# Designing an antibody Fv against SdhE

A binder for this site on SdhE, an FAD assembly factor from a Gammaproteobacteria bacterium, faces a mixed chemical problem. Leucines and aromatic rings, which favor burial, lie among lysines and acidic residues, which need water or a polar partner. The binder has to cover the first group without stranding the second. All structures and outcomes here come from a computer model and remain untested by experiment.

Target sequence: MQISKIKWRCRKGLRELDILLTYFVETEYDNLSYKEKDLFLELIDFDSQELFNILLGKEICDQKFLNLIKVIKKVYKLKLNE

Starting Fv: VH: DVQLQESGPSLVKPSQTLSLTCSVTGDSIIEEINSWIRKFPGNRLEYMGYVHDFGFTGYNPSLKSRISITRDTSKNQYYLDLNSVTTEDTATYYCANFVEGYWGQGTLVTVSA VL: DIVLTQSPATLSVTPGNSVSLSCRASQSVKKFHHWYQQKSHESPRLLIKYANKTESGIPSRFSGSGSGTDFTLSINSVETEDFGMYFCQQSNFNVDTFGGGTKLEIK

Folding the sequences together gives this model.
Amino acid sequence: MQISKIKWRCRKGLRELDILLTYFVETEYDNLSYKEKDLFLELIDFDSQELFNILLGKEICDQKFLNLIKVIKKVYKLKLNE
Amino acid sequence: DVQLQESGPSLVKPSQTLSLTCSVTGDSIIEEINSWIRKFPGNRLEYMGYVHDFGFTGYNPSLKSRISITRDTSKNQYYLDLNSVTTEDTATYYCANFVEGYWGQGTLVTVSA
Amino acid sequence: DIVLTQSPATLSVTPGNSVSLSCRASQSVKKFHHWYQQKSHESPRLLIKYANKTESGIPSRFSGSGSGTDFTLSINSVETEDFGMYFCQQSNFNVDTFGGGTKLEIK
Repeated sequence: MQISKIKWRCRKGLRELDILLTYFVETEYDNLSYKEKDLFLELIDFDSQELFNILLGKEICDQKFLNLIKVIKKVYKLKLNE
Repeated sequence: DVQLQESGPSLVKPSQTLSLTCSVTGDSIIEEINSWIRKFPGNRLEYMGYVHDFGFTGYNPSLKSRISITRDTSKNQYYLDLNSVTTEDTATYYCANFVEGYWGQGTLVTVSA
Repeated sequence: DIVLTQSPATLSVTPGNSVSLSCRASQSVKKFHHWYQQKSHESPRLLIKYANKTESGIPSRFSGSGSGTDFTLSINSVETEDFGMYFCQQSNFNVDTFGGGTKLEIK
């Protein structure tokens, strides 16, 4: 799937969520394995509020997503420390 | 172990800004969600809002025009600013960490002329 | 806005008896529901998170149940140290809310 289509899907309608997901796609998506890319595409199809709660640490998701969630959060934390 | 401690003025005049600091100490730095909660006379609790490690915030709609919650990761602190206070803002203010359920001891702030 | 309604407002109990405290949400909060105890001049103490997960160090006589809109805190064989205020909290949405509280007092 092309990056432009993935970025369009990352527009979940919550400003902070959209920023976080778009940054990840622009910087790290291409570095993901095929399995991780499939998981990411599944993850961004979650309900917007549910996904935002997961990324904020208010909600725990299926174990198959745990490592991907950690990477998404780490990538954004590194951006904040630039 | 994580410890939270509120600091700031105990008396504020109406129309001023109430500014409080939460200092976080212990093994971990600022948790992902860092909250402010207040308890009014009469034992009612109100969630005021949070700031996340990413700088994202969420505010109680009843306060959204008056409240600002910010953080300084280098100092392991986060802050509450509540503008244009009235006597109805008299309460005990707590900082709290959602994930581990830690609360500061609370600081009573009285808004009085 | 999510409203949490706690009942009863006051519950009088003789030590040794068991009680249940109710919290109802105005719309589903799934399992993102928590219980706190607060004694006079103390900070709130987290008892139960995610509806039924008892926090470390909390006596086993405390338990939580429910999901969606109806939640219950149960205290088996109330002890004198259990008297005080009990609050419920929801965290299913961006901004949390608290219930109005239940006062547990000696009969």

Numbering is sequential along each chain rather than following an antibody scheme. Binder residues are marked VH or VL, and each variant is compared with the working design, the best one so far.

## Variant 1: VH I33→A

VH I33, in CDR-H1, packs against target L56 and K58. Shortening it to alanine weakens the modelled interaction, and the complex has no reliable placement. A methyl group probably cannot reach the leucine or the hydrocarbon stem of the lysine.

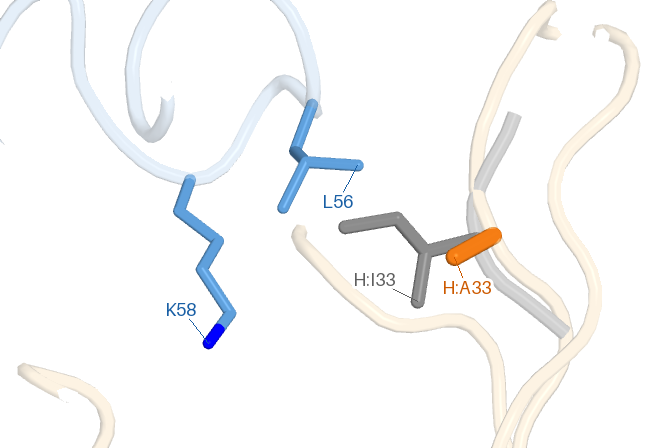
VH I33→A beside target L56 and K58, with the old side chain gray, the new one orange and target residues blue. Only one of the repeated predictions is pictured each time, with dashes for its possible hydrogen bonds; only those that persist from model to model count as bonds in the text.

## Variant 2: VH D53→E

In CDR-H2, VH D53 forms a salt bridge with target K77. Glutamate is predicted to diminish binding, and its contacts are uncertain. The charge is unchanged, so the extra methylene may be hard to accommodate.

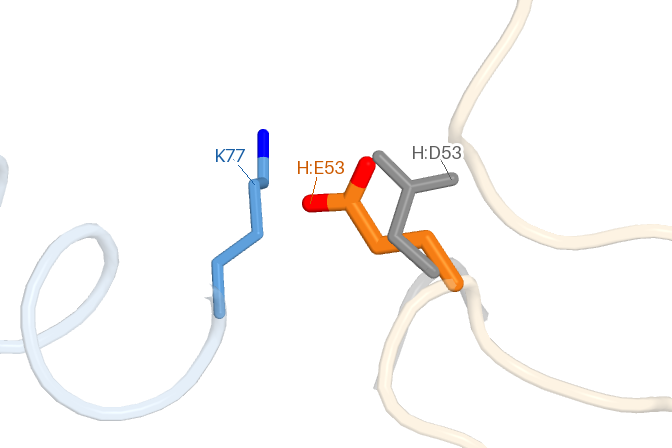
VH D53→E with target K77.

## Variant 3: VH F56→I

The ring of VH F56, also in CDR-H2, rests against target E16, L20, F52 and Y76. With isoleucine, the modelled interface deteriorates sharply and no dependable arrangement emerges. Both residues are hydrophobic, which suggests that the flat shape and reach of the ring matter.

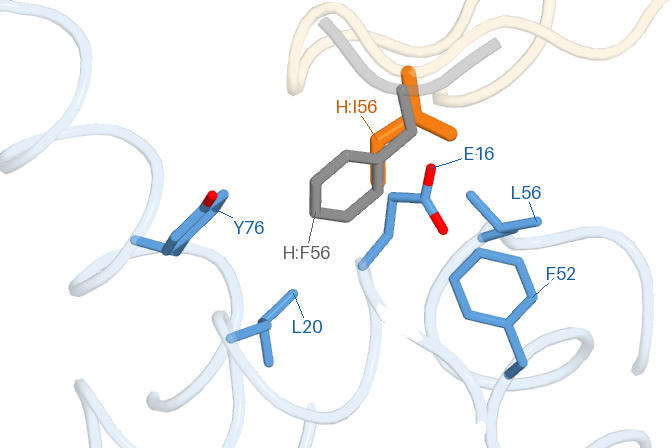
VH F56→I among target E16, L20, F52, L56 and Y76.

## Variant 4: VH H52→S

VH H52 in CDR-H2 packs on target L56 and hydrogen-bonds to its backbone. The modelled interaction gets weaker with serine, leaving the binding geometry unresolved. Serine can form hydrogen bonds, but is probably too short to replace either role of the imidazole ring.

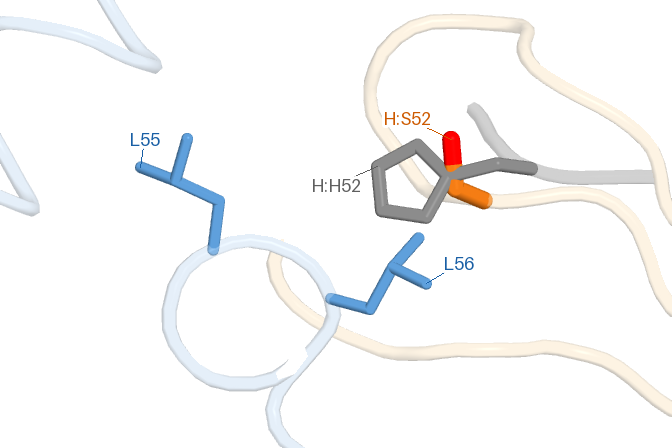
VH H52→S near target L55 and L56.

## Variant 5: VL N94→L

VL N94, in CDR-L3, makes a backbone hydrogen bond to target K58. Leucine lowers predicted binding, and the model cannot position the Fv with confidence. Since leucine has the same backbone groups, its effect may be indirect, perhaps through the shape of the loop.

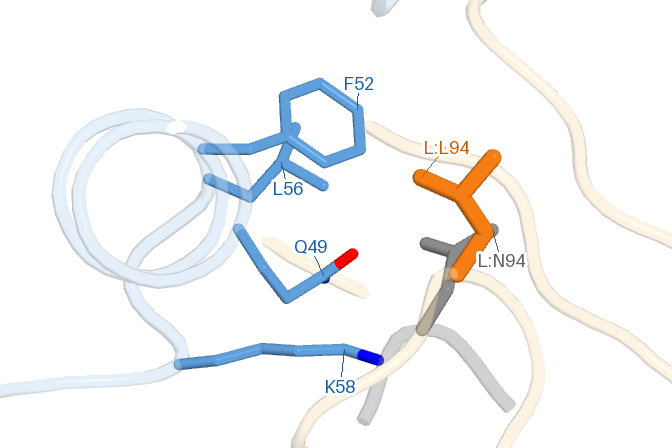
VL N94→L with target Q49, F52, L56 and K58.

## Variant 6: VH V99→A

VH V99 in CDR-H3 only grazes target G57. On trimming it to alanine, the modelled interface deteriorates and the docking becomes uncertain. So faint a contact hardly explains the loss, although valine may help support the surrounding loops.

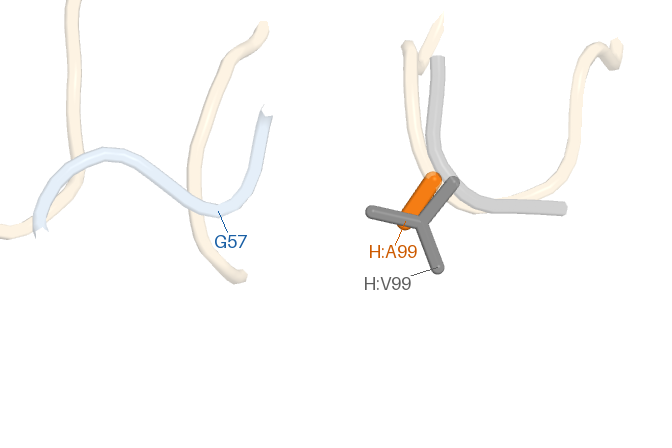
VH V99→A near target G57.

## Variant 7: VH F56→Y

This edit adds a hydroxyl to the ring that contacts target E16, L20, F52 and Y76. It is predicted to diminish binding greatly, with no trustworthy structure to inspect. Aromaticity alone appears insufficient: the hydroxyl may lack room, or be buried without a partner.

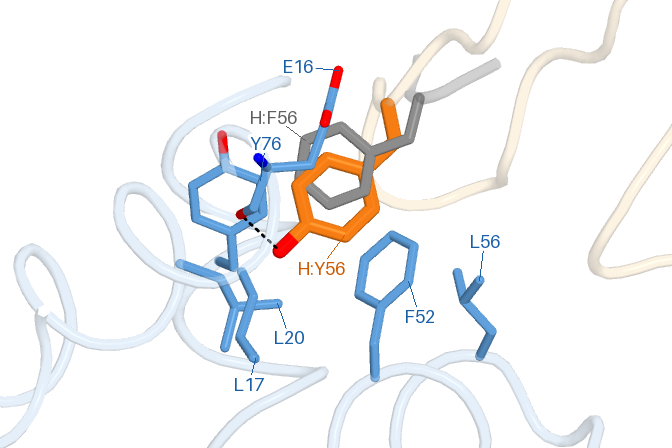
VH F56→Y among target E16, L17, L20, F52, L56 and Y76.

## Variant 8: VH F56→G

Glycine removes the side chain that packs on target E16, L20, F52 and Y76. The modelled interaction gets much weaker, and the Fv finds no clear orientation. The likely costs are an uncovered hydrophobic patch and a more flexible CDR-H2.

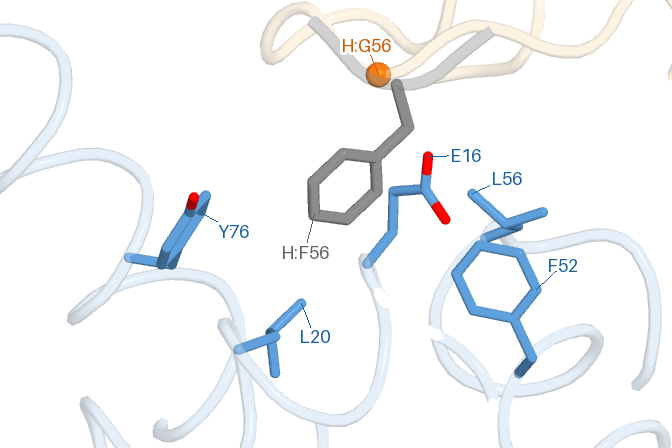
VH F56→G laid onto the earlier design's pose, with target E16, L20, F52, L56 and Y76.

## Variant 9: VH F54→I

VH F54 in CDR-H2 lies across target L20, K73, Y76, K77 and L80. Isoleucine leaves predicted binding about the same, so the working design keeps phenylalanine.

The new side chain packs only on target K73 and K77. Meanwhile, VH F56 trades target Y76 for L56, and VL Y50 gains packing on target K58. These adjustments may offset the smaller footprint.

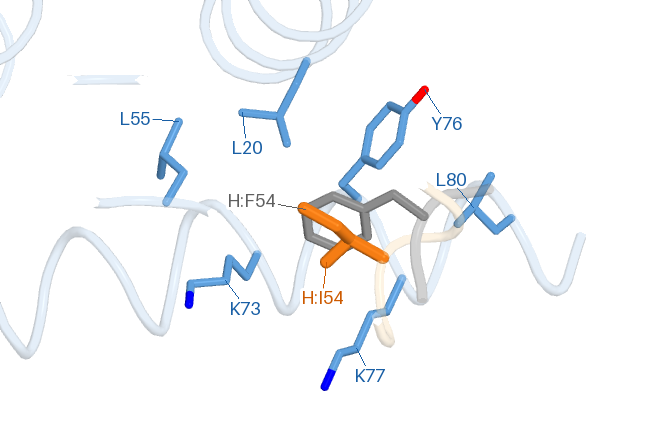
VH F54→I with target L20, L55, K73, Y76, K77 and L80.

## Variant 10: VH V99→I

Here the valine that brushes target G57 grows by a methylene. The modelled interface is essentially unchanged, and valine stays. Isoleucine touches the glycine just as lightly. Together with the alanine result, this suggests that valine already supplies enough bulk.

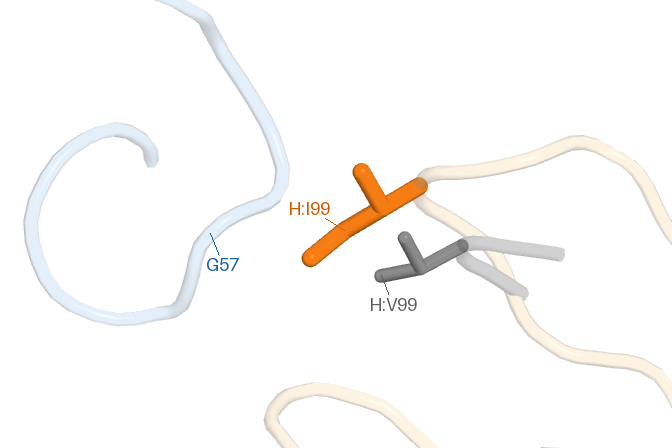
VH V99→I near target G57.

## Variant 11: VL N92→A

VL N92 in CDR-L3 hydrogen-bonds through its backbone to target N53. Alanine is predicted to boost binding, and this variant becomes the working design.

The backbone bond survives, so the side-chain amide appears dispensable. Elsewhere, the salt bridge from VH D53 to target K77 disappears. These contacts do not explain the gain; a smaller side chain may simply let the loop settle more easily.

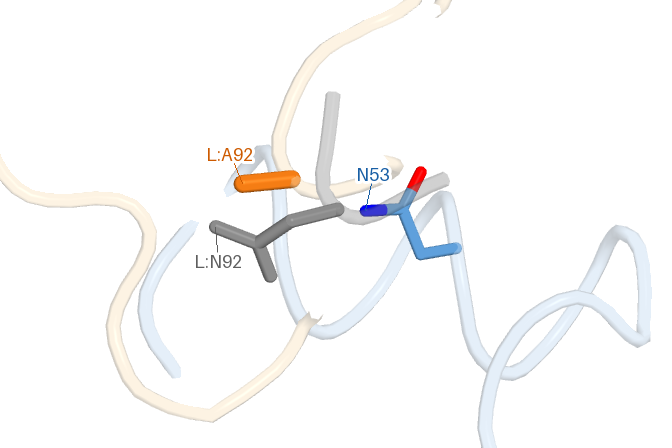
VL N92→A beside target N53.

## Variant 12: VH G58→I

VH G58 in CDR-H2 has no persistent contact with the target. With isoleucine in its place, the modelled interface deteriorates markedly.

Isoleucine makes no steady contact either, but its surroundings change. VH Y50 loses its packing on target L56, and VH F54 loses target L80. The bridge from VH D53 to target K77 returns and VL N94 hydrogen-bonds to target Q49, without rescuing the variant. A bulky, β-branched residue probably distorts the loop or crowds its neighbors.

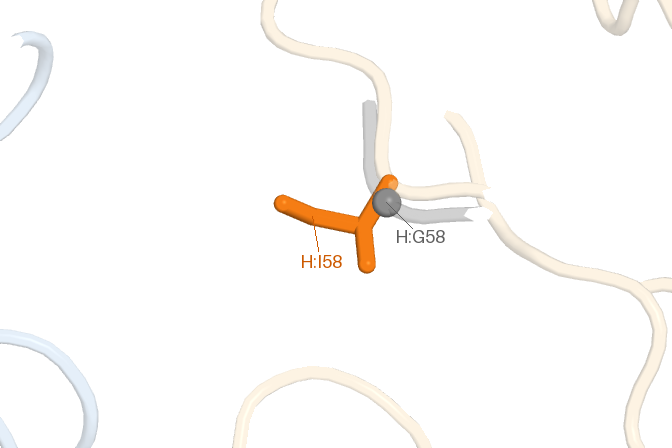
VH G58→I, with no target residue close enough to be drawn.

## Variant 13: VH F56→V

Valine replaces the ring that, in the starting design, meets target E16, L20, F52 and Y76. Predicted binding falls steeply, and the arrangement of the partners is unclear. This short, branched side chain presumably cannot span the patch.

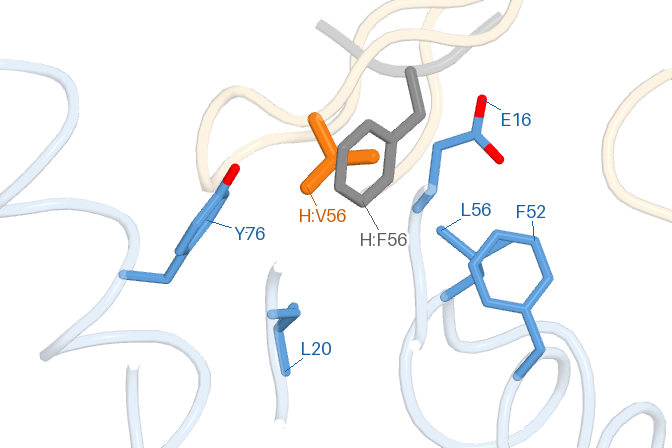
VH F56→V among target E16, L20, F52, L56 and Y76.

## Variant 14: VH F56→I

The edit of variant 3 now replaces the same ring in a design carrying VL A92. Again the modelled interaction gets far weaker, with no reliable geometry. The failure of smaller residues and of tyrosine alike points to a close fit around an unsubstituted phenyl ring.

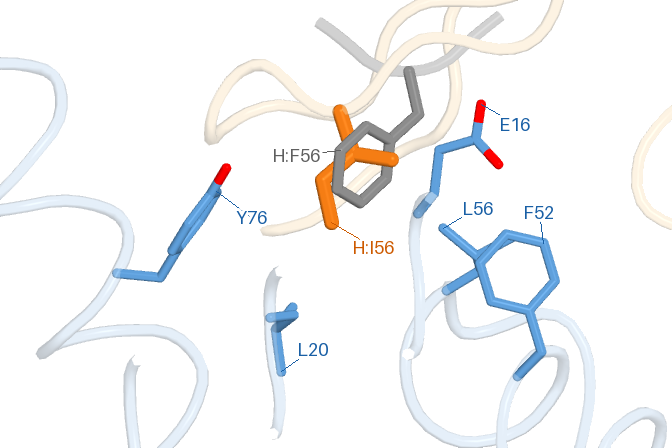
VH F56→I in the VL A92 background, with target E16, L20, F52, L56 and Y76.

## Variant 15: VL N94→L

In the current working design, VL N94 makes only glancing contact with target Q49, F52, L56 and K58. Leucine is predicted to diminish binding severely, and the placement of the Fv is again doubtful. Such light contacts offer little explanation, but both leucine variants fit a role for asparagine in shaping CDR-L3.

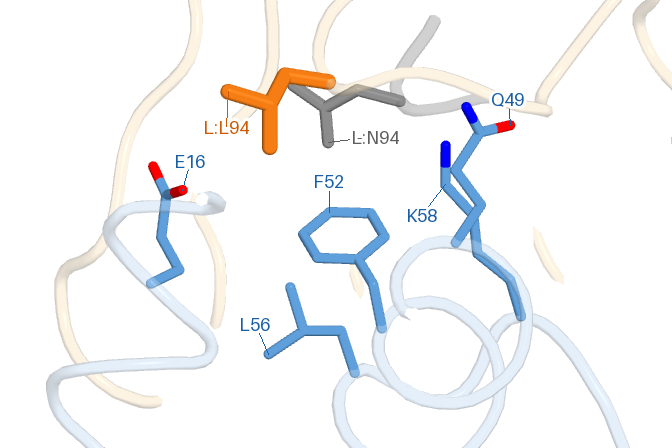
VL N94→L with target E16, Q49, F52, L56 and K58.

## Variant 16: VL F32→K

VL F32, in CDR-L1, packs against target E59. The modelled interaction gets stronger with lysine, and the edit joins VL A92 in the working design.

Lysine still packs on target E59 while forming salt bridges with both E50 and E59. Its hydrocarbon stem and charged tip probably suit this acidic patch better than a neutral ring does. VL K30 gives up its own bridge to target E50, and the hydrogen bond from VL Y50 moves from the backbone of target K58 to that of I60. Target L56 gains packing from VH F56 and loses it from VH I33.

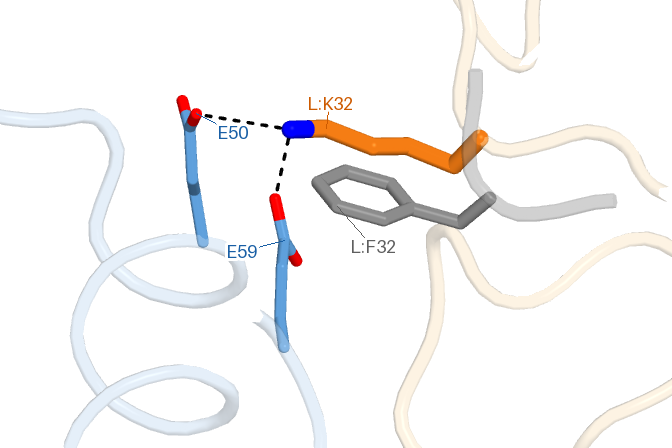
VL F32→K with target E50 and E59.

## Variant 17: VL F93→G

VL F93 in CDR-L3 makes a backbone hydrogen bond to target K58. Predicted binding holds roughly steady with glycine, and the edit is not carried forward.

Glycine keeps that bond and adds another to target N53, which the backbone of VL A92 also engages. VL K30 regains its bridge to target E50, while VL Y50 loses packing on target E59. This position seems to contribute mainly through its backbone.

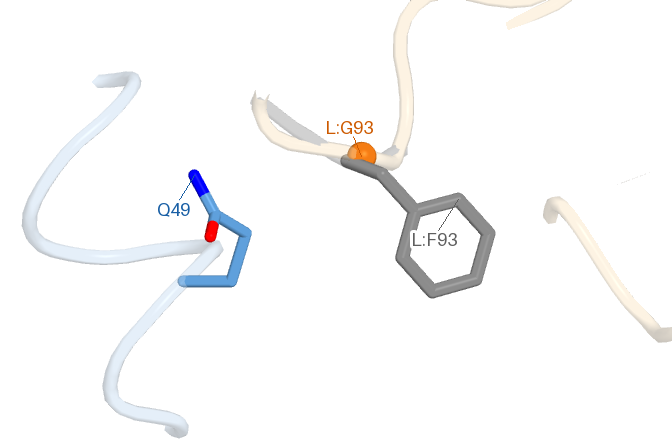
VL F93→G near target Q49.

## What this target wants from a binder

The best design is variant 16, which combines VL N92→A and VL F32→K. It is predicted to bind far better than the starting Fv, though confidence in its interface is only moderate.

Final Fv: VH: DVQLQESGPSLVKPSQTLSLTCSVTGDSIIEEINSWIRKFPGNRLEYMGYVHDFGFTGYNPSLKSRISITRDTSKNQYYLDLNSVTTEDTATYYCANFVEGYWGQGTLVTVSA VL: DIVLTQSPATLSVTPGNSVSLSCRASQSVKKKHHWYQQKSHESPRLLIKYANKTESGIPSRFSGSGSGTDFTLSINSVETEDFGMYFCQQSAFNVDTFGGGTKLEIK

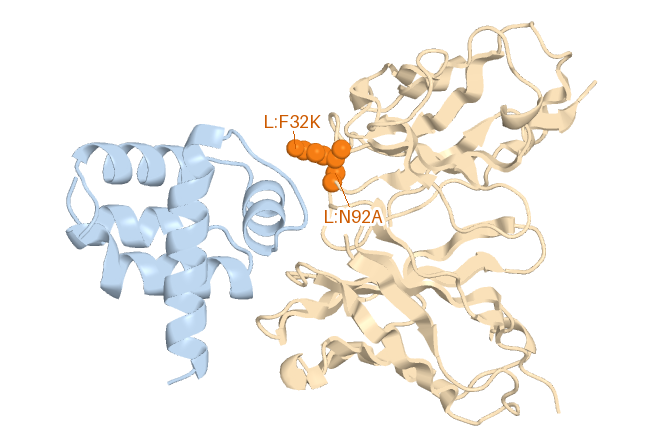
The final complex, with the target pale blue, the binder pale orange and side chains that differ from the start as orange spheres.

The predictions favor a hydrophobic center built on CDR-H2. Phenylalanine at VH 56, against target E16, F52, L56 and Y76, tolerates none of the replacements tried. VH 54 covers the patch around target K73 and K77 and accepts either phenylalanine or isoleucine. VH H52 and VH Y50 hold target L56, with histidine also bonding to its backbone. Around target K58, branched hydrophobic residues at VH 33 and VH 99 fare better than alanine.

Around this center, the model favors matched charges, notably lysine at VL 32 facing target E50 and E59. VH E32 pairs with target K73 and VL D96 with target K58, although neither is tested by an edit. CDR-L3 binds target N53 and K58 largely through its backbone, and does well with alanine at VL 92 and asparagine at VL 94.

The edits to avoid, by these predictions, are replacing VH F56, shortening VH H52, lengthening VH D53, putting leucine at VL 94 and putting a bulky residue in place of VH G58, even though that glycine makes no steady contact with the target.